An arginine projecting from a helix, with a second arginine one turn away, marks this site on a helicase associated domain-containing protein from Streptomyces. Beside the pair lie hydrophobic side chains and two loops. The binder is a nanobody, and both chains are numbered sequentially, without an antibody numbering scheme.

Target: MLGNKPLEEPSAAPAAGRAARGRPSKAQQAFQRGLTALAQWVEREGARPVPCGHAEEIAVDGETDPVVVKLGVWISNIRARRDKLTQEQLEALRELGVERA

Starting nanobody: QVQLQESGGGLVEAGGSLRLSCLGSGLLERFLAVGWFRQAPGKEREFVASISVNKDRTNYADSVKGRFTISRDNAKNTVYLQMSSLKPEDTAVYYCAGRTLDLDEVWGQGTQVTVSS

Folding the sequences together gives this model.
């Protein structure tokens, strides 16, 4: 199977240092970057609405420069395709709201 | 559908105190953050304060720092805005609003706060 396996349950299909896990697709990478940007925005800005044109810079492992996320567009896109999100993606959104003791 | 409803507005003298409540029709855990906004006549709506569900991080507009305190009570499904040292320029309609984990933006209908001199 090419390096992106179809999204499976999050079992330990790939192990550290193994190629069995495959590479995340561009879509999966974009989703995770959007989550990071949203979490960062909420931590800084709280309940302030995200402007529709807002771009958020995030630090990404393996990148020397910050990655720019078009967060306003990302939010609109996720809301528009909510019923097509995988269960893993839905769980990731819920984890943004998990309260820490 | 998750809804927010404000209460506790009214008329108060300058220097006084007032506590606003924002009741959620669903669990507050369904929000990333909940905040208060206000709009005075002839002005644009402005941010007042917010509290995030994660770590209870609070944010305040400079104009209210030290005078207003936002808090939440998950058992009562309510976010509070404790207002102290009120000034006539705090007169506005106060709105509770937030973004849910479904990324929807939810606004209450507003509650009037009037601070007389």
């Amino acid at each position: 199977m090419l390096g992106n396996k179809p999204l499976e349950e999050p079992s330990a299909a790939p192990a550290a240092g193994r190629a069995a896990r495959g590479r995340p697709s561009k879509a999966q990478q974009a989703f995770q970057r959007g989550l990071t940007a949203l979490a960062q925005w909420v931590e800084r800005e709280g309940a302030r609405p995200v402007p529709c044109g807002h771009a958020e810079e995030i630090a990404v492992d393996g990148e020397t420069d910050p990655v720019v996320v078009k967060l306003g567009v990302w939010i609109s896109n996720i809301r528009a395709r909510r019923d097509k999100l995988t269960q893993e993606q839905l769980e990731a959104l819920r984890e943004l709201g998990v309260e820490r003791a | 559908q998750v809804q927010l409803q404000e209460s506790g507005g009214g008329l108060v003298e300058a220097g006084g105190s007032l506590r606003l409540s924002c009741l959620g029709s669903g669990l507050l855990e369904r929000f990333l953050a909940v905040g208060w906004f206000r709009q005075a006549p002839g002005k644009e709506r402005e941010f007042v304060a917010s509290i995030s569900v994660n770590k209870d991080r609070t944010n305040y507009a400079d104009s209210v720092k030290g005078r207003f305190t936002i808090s939440r009570d998950n058992a009562k499904n309510t976010v509070y805005l404790q207002m102290s040292s009120l000034k006539p320029e705090d007169t506005a309609v106060y709105y509770c609003a937030g973004r849910t984990l479904d990324l929807d933006e939810v606004w209450g209908q507003g509650t009037q706060v009037t601070v007389s001199s």

The nanobody's CDR3 initially lies against target Arg79, Arg82, Ile75 and Ile78, while CDR1 and CDR2 meet the stretch from Leu38 to Ala47. All structures and outcomes here are computed predictions, not laboratory measurements. Each trial alters the incumbent, the best nanobody so far.

## Trial 1: Positions 54, 99 and 101

Asn54Ser changes a CDR2 residue that grazes the target, while Arg99Leu and Leu101Ala replace CDR3 residues resting on target Ile75 and Arg94. Interaction is predicted to be disfavoured, and the starting design stays. Ser54 meets target Gly97 and Val98, and Ala101 still reaches Arg94, but Leu99 makes only glancing contact. Binder Asp104 loses its salt bridge to target Arg79, suggesting a loosened CDR3.

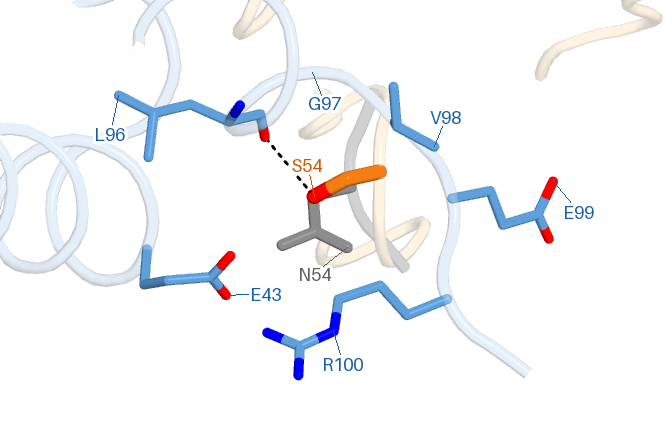
Asn54Ser near target Leu96, Gly97 and Val98, with the old side chain gray, the new one orange and target residues blue. Each close-up shows one of several predicted models, with close polar atoms joined by dashes; the description keeps to bonds found in a majority of the models.

## Trial 2: Positions 101 and 105

Leu101Glu and Glu105Thr alter CDR3 residues that pack against target Arg94 and Pro49. Predicted engagement wanes sharply, and both are discarded. No reliable pose emerges, so contacts cannot explain the loss.

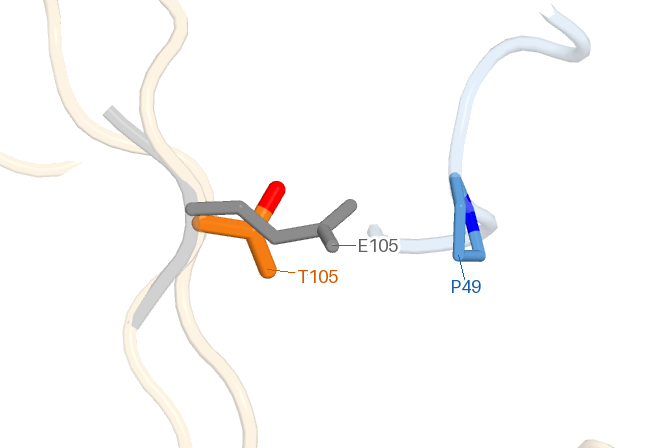
Glu105Thr beside target Pro49, with the variant laid onto the earlier pose.

## Trial 3: Positions 52 and 54

Ser52Ile and Asn54Ser change CDR2 residues that only brush the target, at Val42 and around Val98 respectively. Modelled binding is superior, and this variant becomes the incumbent. Ile52 packs on target Val42 and Glu43, Ser54 remains peripheral, and binder Lys55 gains a salt bridge to Glu43. The larger hydrophobic side chain plausibly covers Val42 better, though its effect is not isolated.

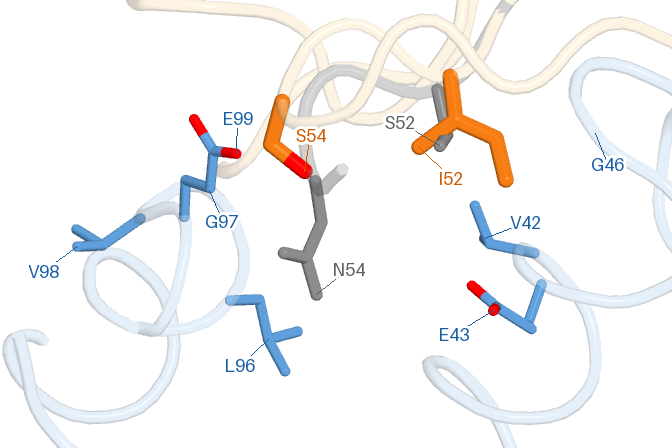
Ser52Ile and Asn54Ser near target Val42, Glu43 and Gly97.

## Trial 4: Positions 99 and 105

Arg99Leu and Glu105Thr replace the CDR3 residues on target Ile75 and Pro49. The predicted outcome is an improvement, and both are carried forward. The pose shifts: Leu99 and Thr105 pack on target Ala47, and Thr105 hydrogen-bonds to its backbone while still touching Pro49. Shorter, uncharged side chains may let this target loop sit closer. Each substitution previously appeared in a losing variant, so context evidently matters.

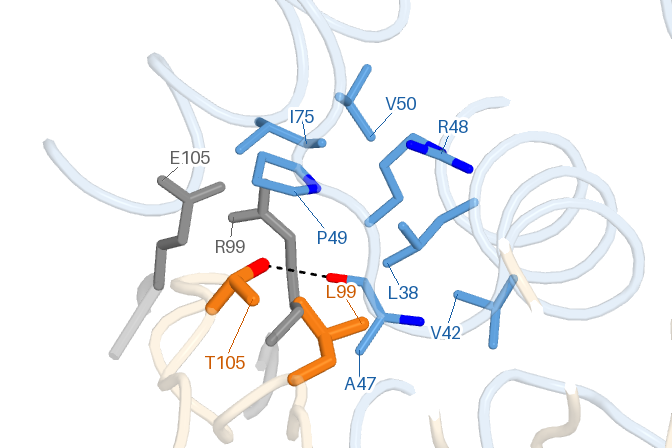
Arg99Leu and Glu105Thr near target Ala47, Pro49 and Ile75.

## Trial 5: Positions 32, 98 and 99

Leu32Lys replaces a CDR1 residue lying on target Arg94 and Leu96. In CDR3, Gly98Pro and Leu99Thr change residues that respectively skim and pack on target Ala47. Interaction is predicted to be strongly disfavoured, and the incumbent stands. The nanobody docks differently, with all three new residues barely engaged. Lost hydrophobic packing or proline's backbone constraint could be responsible.

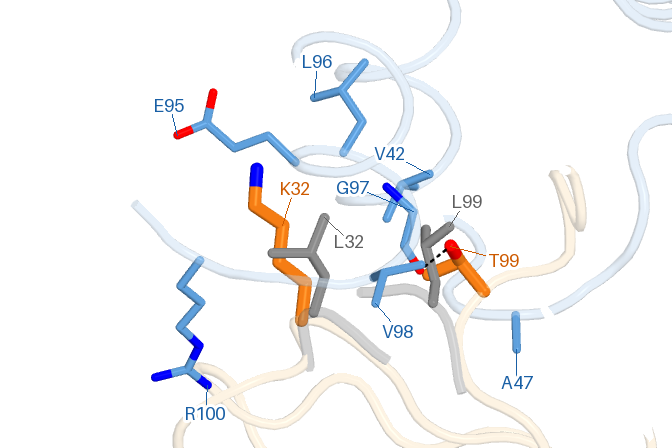
Leu32Lys and Leu99Thr near target Ala47 and Leu96, with the old binder laid onto the new pose.

## Trial 6: Positions 34, 55 and 104

Val34Ile changes a CDR1 residue without steady target contact. Lys55Thr and Asp104Tyr remove salt bridges to target Glu95 and Arg79. Predicted engagement intensifies, and all three enter the incumbent. Ile34 stays out of contact, Thr55 packs on target Gly97 and Val98, and Tyr104 lies against Arg79. Binder Ser54 gains a hydrogen bond to the backbone of target Leu96. Close packing may be worth more here than charge pairs, which compete with water.

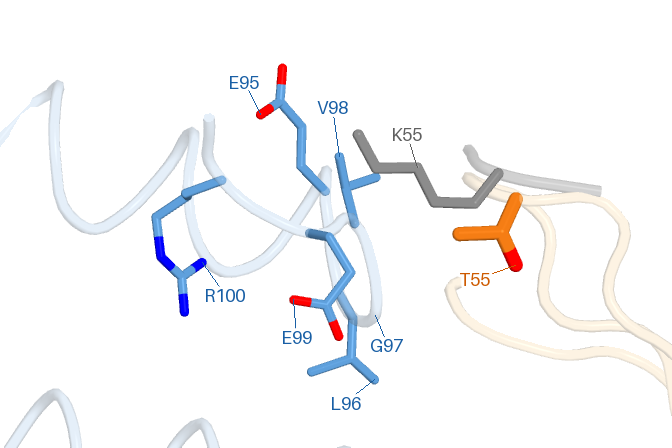
Lys55Thr beside target Glu95, Gly97 and Val98.

## Trial 7: Positions 33 and 105

Ala33Ile enlarges a CDR1 residue grazing target Val42 and Ala47, and Thr105Lys removes the hydroxyl bonded to Ala47's backbone. Modelled binding is far inferior, and neither is kept. No dependable pose is found; crowding near Ala47 and the lost hydrogen bond are possible causes.

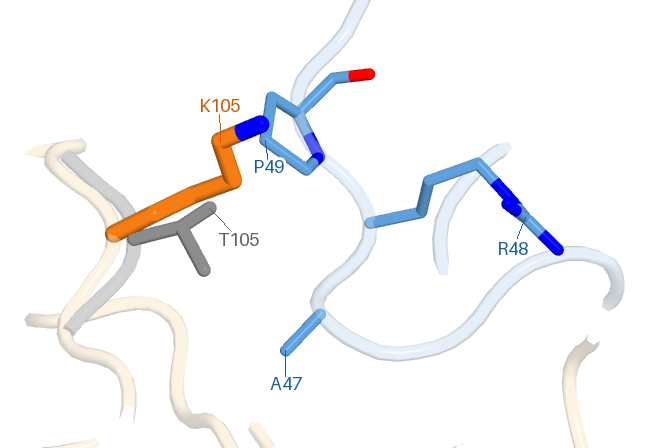
Thr105Lys near target Ala47, Arg48 and Pro49, with the variant laid onto the earlier pose.

## Trial 8: Positions 33 and 102

Ala33Trp puts a bulky ring at the position near target Val42, and Asp102Gln neutralizes the CDR3 partner of target Arg82. The predicted outcome is a large loss, leaving the incumbent in place. The pose is uncertain, so steric crowding cannot be distinguished from loss of the salt bridge.

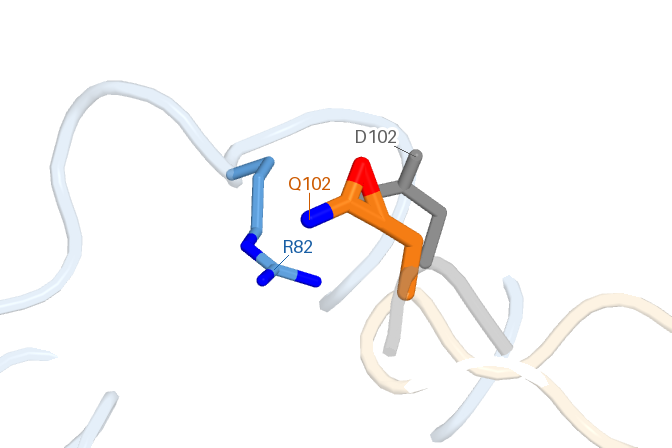
Asp102Gln beside target Arg82, with the variant laid onto the earlier pose.

## Trial 9: Positions 53 and 100

Val53Ser in CDR2 and Thr100Asp in CDR3 change residues with no consistent target contact. Interaction is predicted to be essentially unaffected, and neither is adopted. Both positions stay off the interface, which probably explains their tolerance.

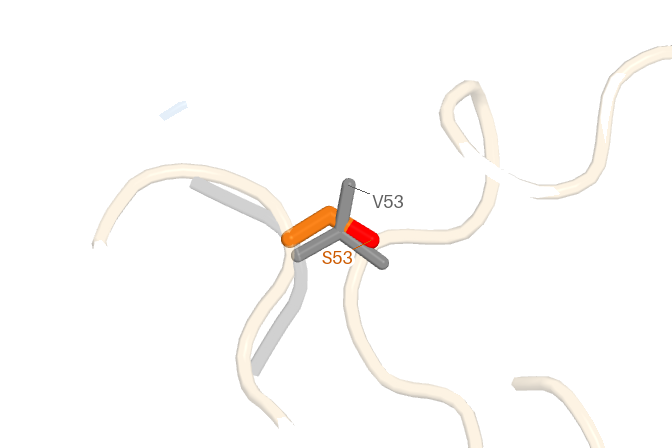
Val53Ser, with no target residue close enough to be drawn.

## Trial 10: Positions 33 and 101

Ala33Val modestly enlarges the residue near target Val42. Leu101Glu replaces a leucine that packs on target Arg94 and hydrogen-bonds through its backbone to Arg82. Predicted engagement persists about unchanged, so the incumbent remains. Val33 fits against target Val42, Gly46 and Ala47, while Glu101 keeps the backbone bond and exchanges Arg94 packing for a salt bridge to Arg82. Gains and losses may cancel. Glutamate is thus tolerated here, despite trial 2.

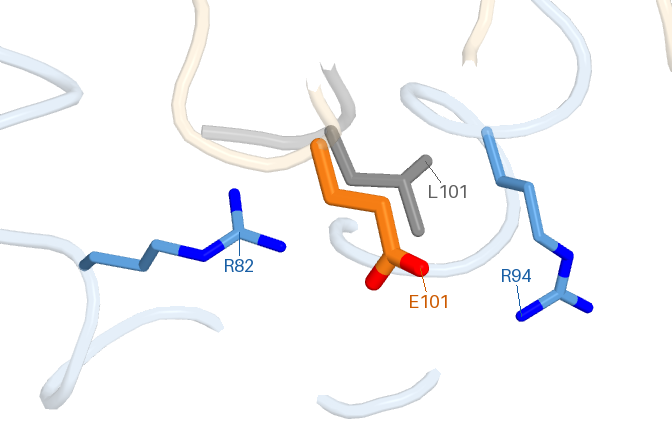
Leu101Glu near target Arg82 and Arg94.

## Trial 11: Positions 54 and 102

Ser54Met removes the hydroxyl bonded to target Leu96's backbone, and Asp102Tyr removes the charge paired with target Arg82. Modelled binding is far inferior, and both are dropped. Met54 packs on target Glu95 and Val98, and Tyr102 on Arg82, Leu85 and Leu90. Binder Leu101 also loses its backbone bond to Arg82. As in trial 8, polar anchoring of this arginine may be what is missing.

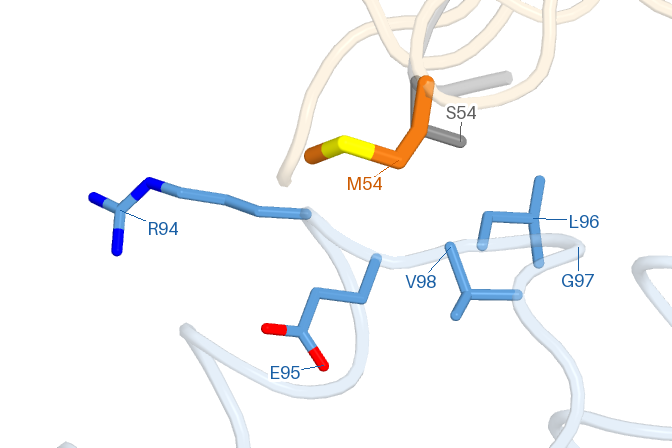
Ser54Met beside target Glu95, Leu96 and Val98.

## Trial 12: Positions 54, 55 and 103

Ser54Lys and Thr55Asn alter the residues lining target Glu95 to Val98, and Leu103Ile reshapes the CDR3 side chain on target Ile75 and Ile78. The predicted outcome is a loss, and the incumbent holds. Lys54 forms a salt bridge with target Glu95, but Asn55 scarcely reaches Val98, and Ile103 exchanges Ile78 for Leu38. Poorer fit at either position may outweigh the new charge pair.

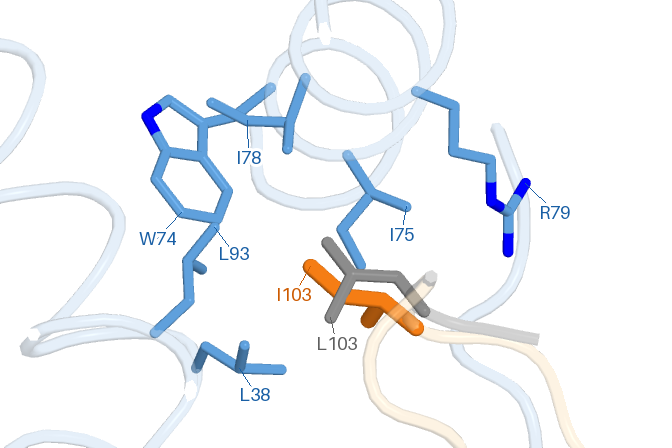
Leu103Ile among target Leu38, Ile75 and Ile78.

## Trial 13: Positions 57 and 104

Arg57Lys changes the CDR2 partner of target Glu43, and Tyr104Arg replaces the ring on target Arg79. Interaction is predicted to be largely unaffected, and neither is retained. Lys57 preserves the salt bridge, and Arg104 packs on Arg79 despite their like charges. Position 104 seemingly offers contact surface more than charge complementarity.

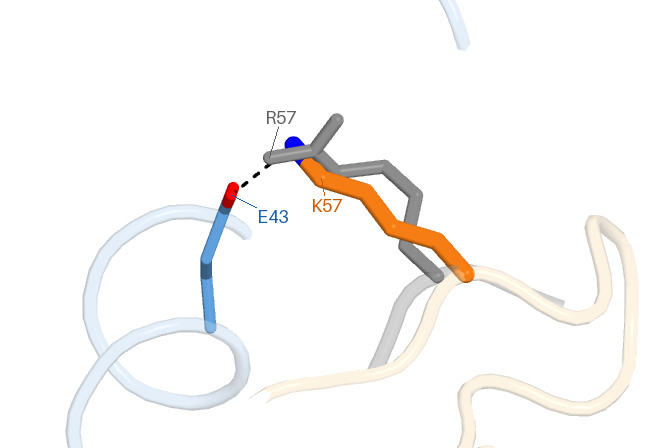
Arg57Lys beside target Glu43.

## Trial 14: Positions 57 and 103

Arg57Pro removes the charge facing target Glu43, and Leu103Lys introduces one where leucine meets target Ile75 and Ile78. Predicted engagement falls steeply, and the variant is set aside. No credible pose results. Lysine would plausibly suit a hydrophobic patch bordered by arginines poorly, but proline could also disturb CDR2.

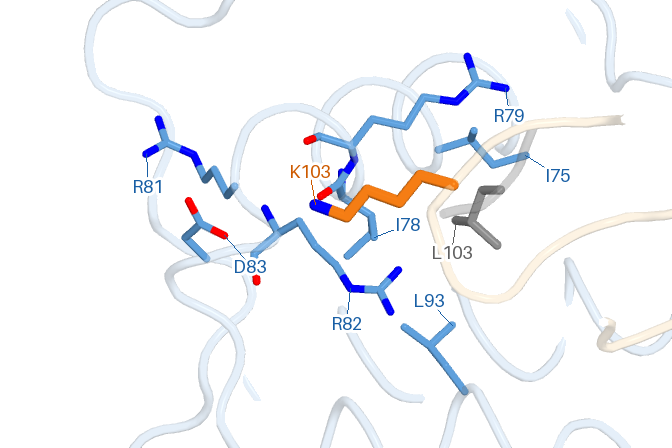
Leu103Lys near target Ile75, Ile78 and Arg79, with the variant laid onto the earlier pose.

## Trial 15: Positions 103 and 104

Leu103Pro and Tyr104Thr shorten the residues covering target Ile75, Ile78 and Arg79. Modelled binding is far inferior, so the incumbent is kept. Without a trustworthy pose the cause is unresolved, although proline may disrupt both leucine's packing and its backbone bond to Arg79.

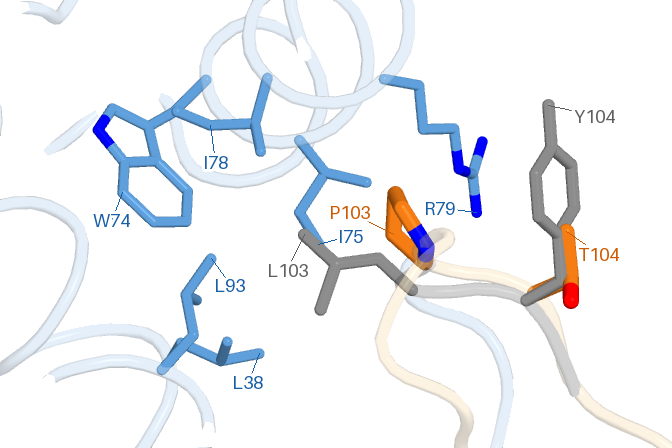
Leu103Pro and Tyr104Thr near target Ile75, Ile78 and Arg79, with the variant laid onto the earlier pose.

## Trial 16: Positions 32 and 54

Leu32Thr and Ser54Trp replace residues that meet target Leu96, by packing and hydrogen bonding respectively. The predicted outcome is no appreciable change, and neither is adopted. Thr32 bonds to the backbone of target Leu93 and Arg94, and Trp54 packs on Arg94 and Glu95. Binder Ile52 leaves target Val42 and Glu43, perhaps offsetting these gains. Position 54 can evidently accept bulk, so size alone is unlikely to explain trial 11.

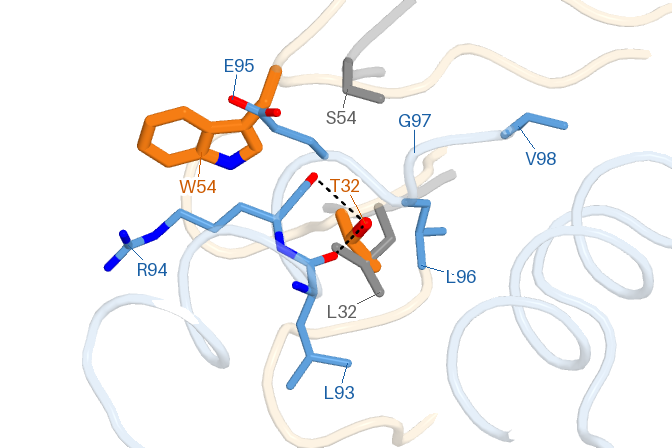
Leu32Thr and Ser54Trp near target Leu93, Arg94, Glu95 and Leu96.

## What the target asks of a binder

The best design is that of trial 6, carrying Val34Ile, Ser52Ile, Asn54Ser, Lys55Thr, Arg99Leu, Asp104Tyr and Glu105Thr. Its interface is confidently modelled, and its predicted binding is far better than the starting nanobody's.

Final nanobody: QVQLQESGGGLVEAGGSLRLSCLGSGLLERFLAIGWFRQAPGKEREFVASIIVSTDRTNYADSVKGRFTISRDNAKNTVYLQMSSLKPEDTAVYYCAGLTLDLYTVWGQGTQVTVSS

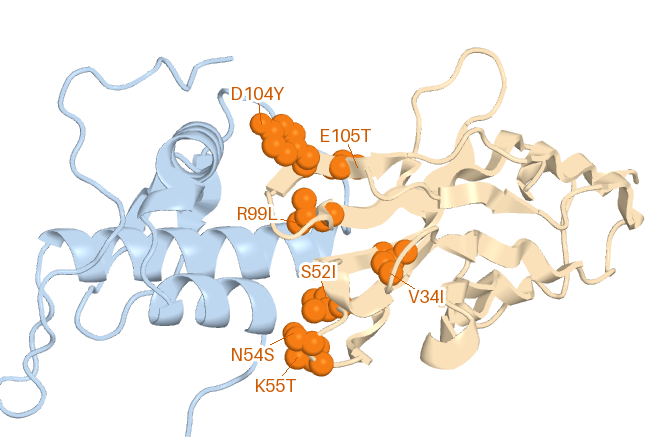
The final complex, with the target pale blue, the binder pale orange and side chains differing from the start as orange spheres.

Because substitutions came in groups, individual preferences remain inferences. In CDR3, the predictions favour leucine at 103 on target Ile75 and Ile78, aspartate at 102 facing Arg82, and a large side chain such as tyrosine at 104 on Arg79. Binder Leu99 and Thr105 suit the target's Ala47 loop, supported by framework Phe37, Arg45, Phe47 and Trp107. In CDR2, they favour isoleucine at 52 on target Val42, threonine at 55 on Gly97 and Val98, and a positive charge at 57 for Glu43.

Binder positions 53, 54, 100 and 101 appear more permissive, although extra salt bridges bring no evident predicted gain. The predictions argue against residues larger than valine at 33, loss of the acid at 102, lysine at 32, 103 or 105, and proline at 57, 98 or 103.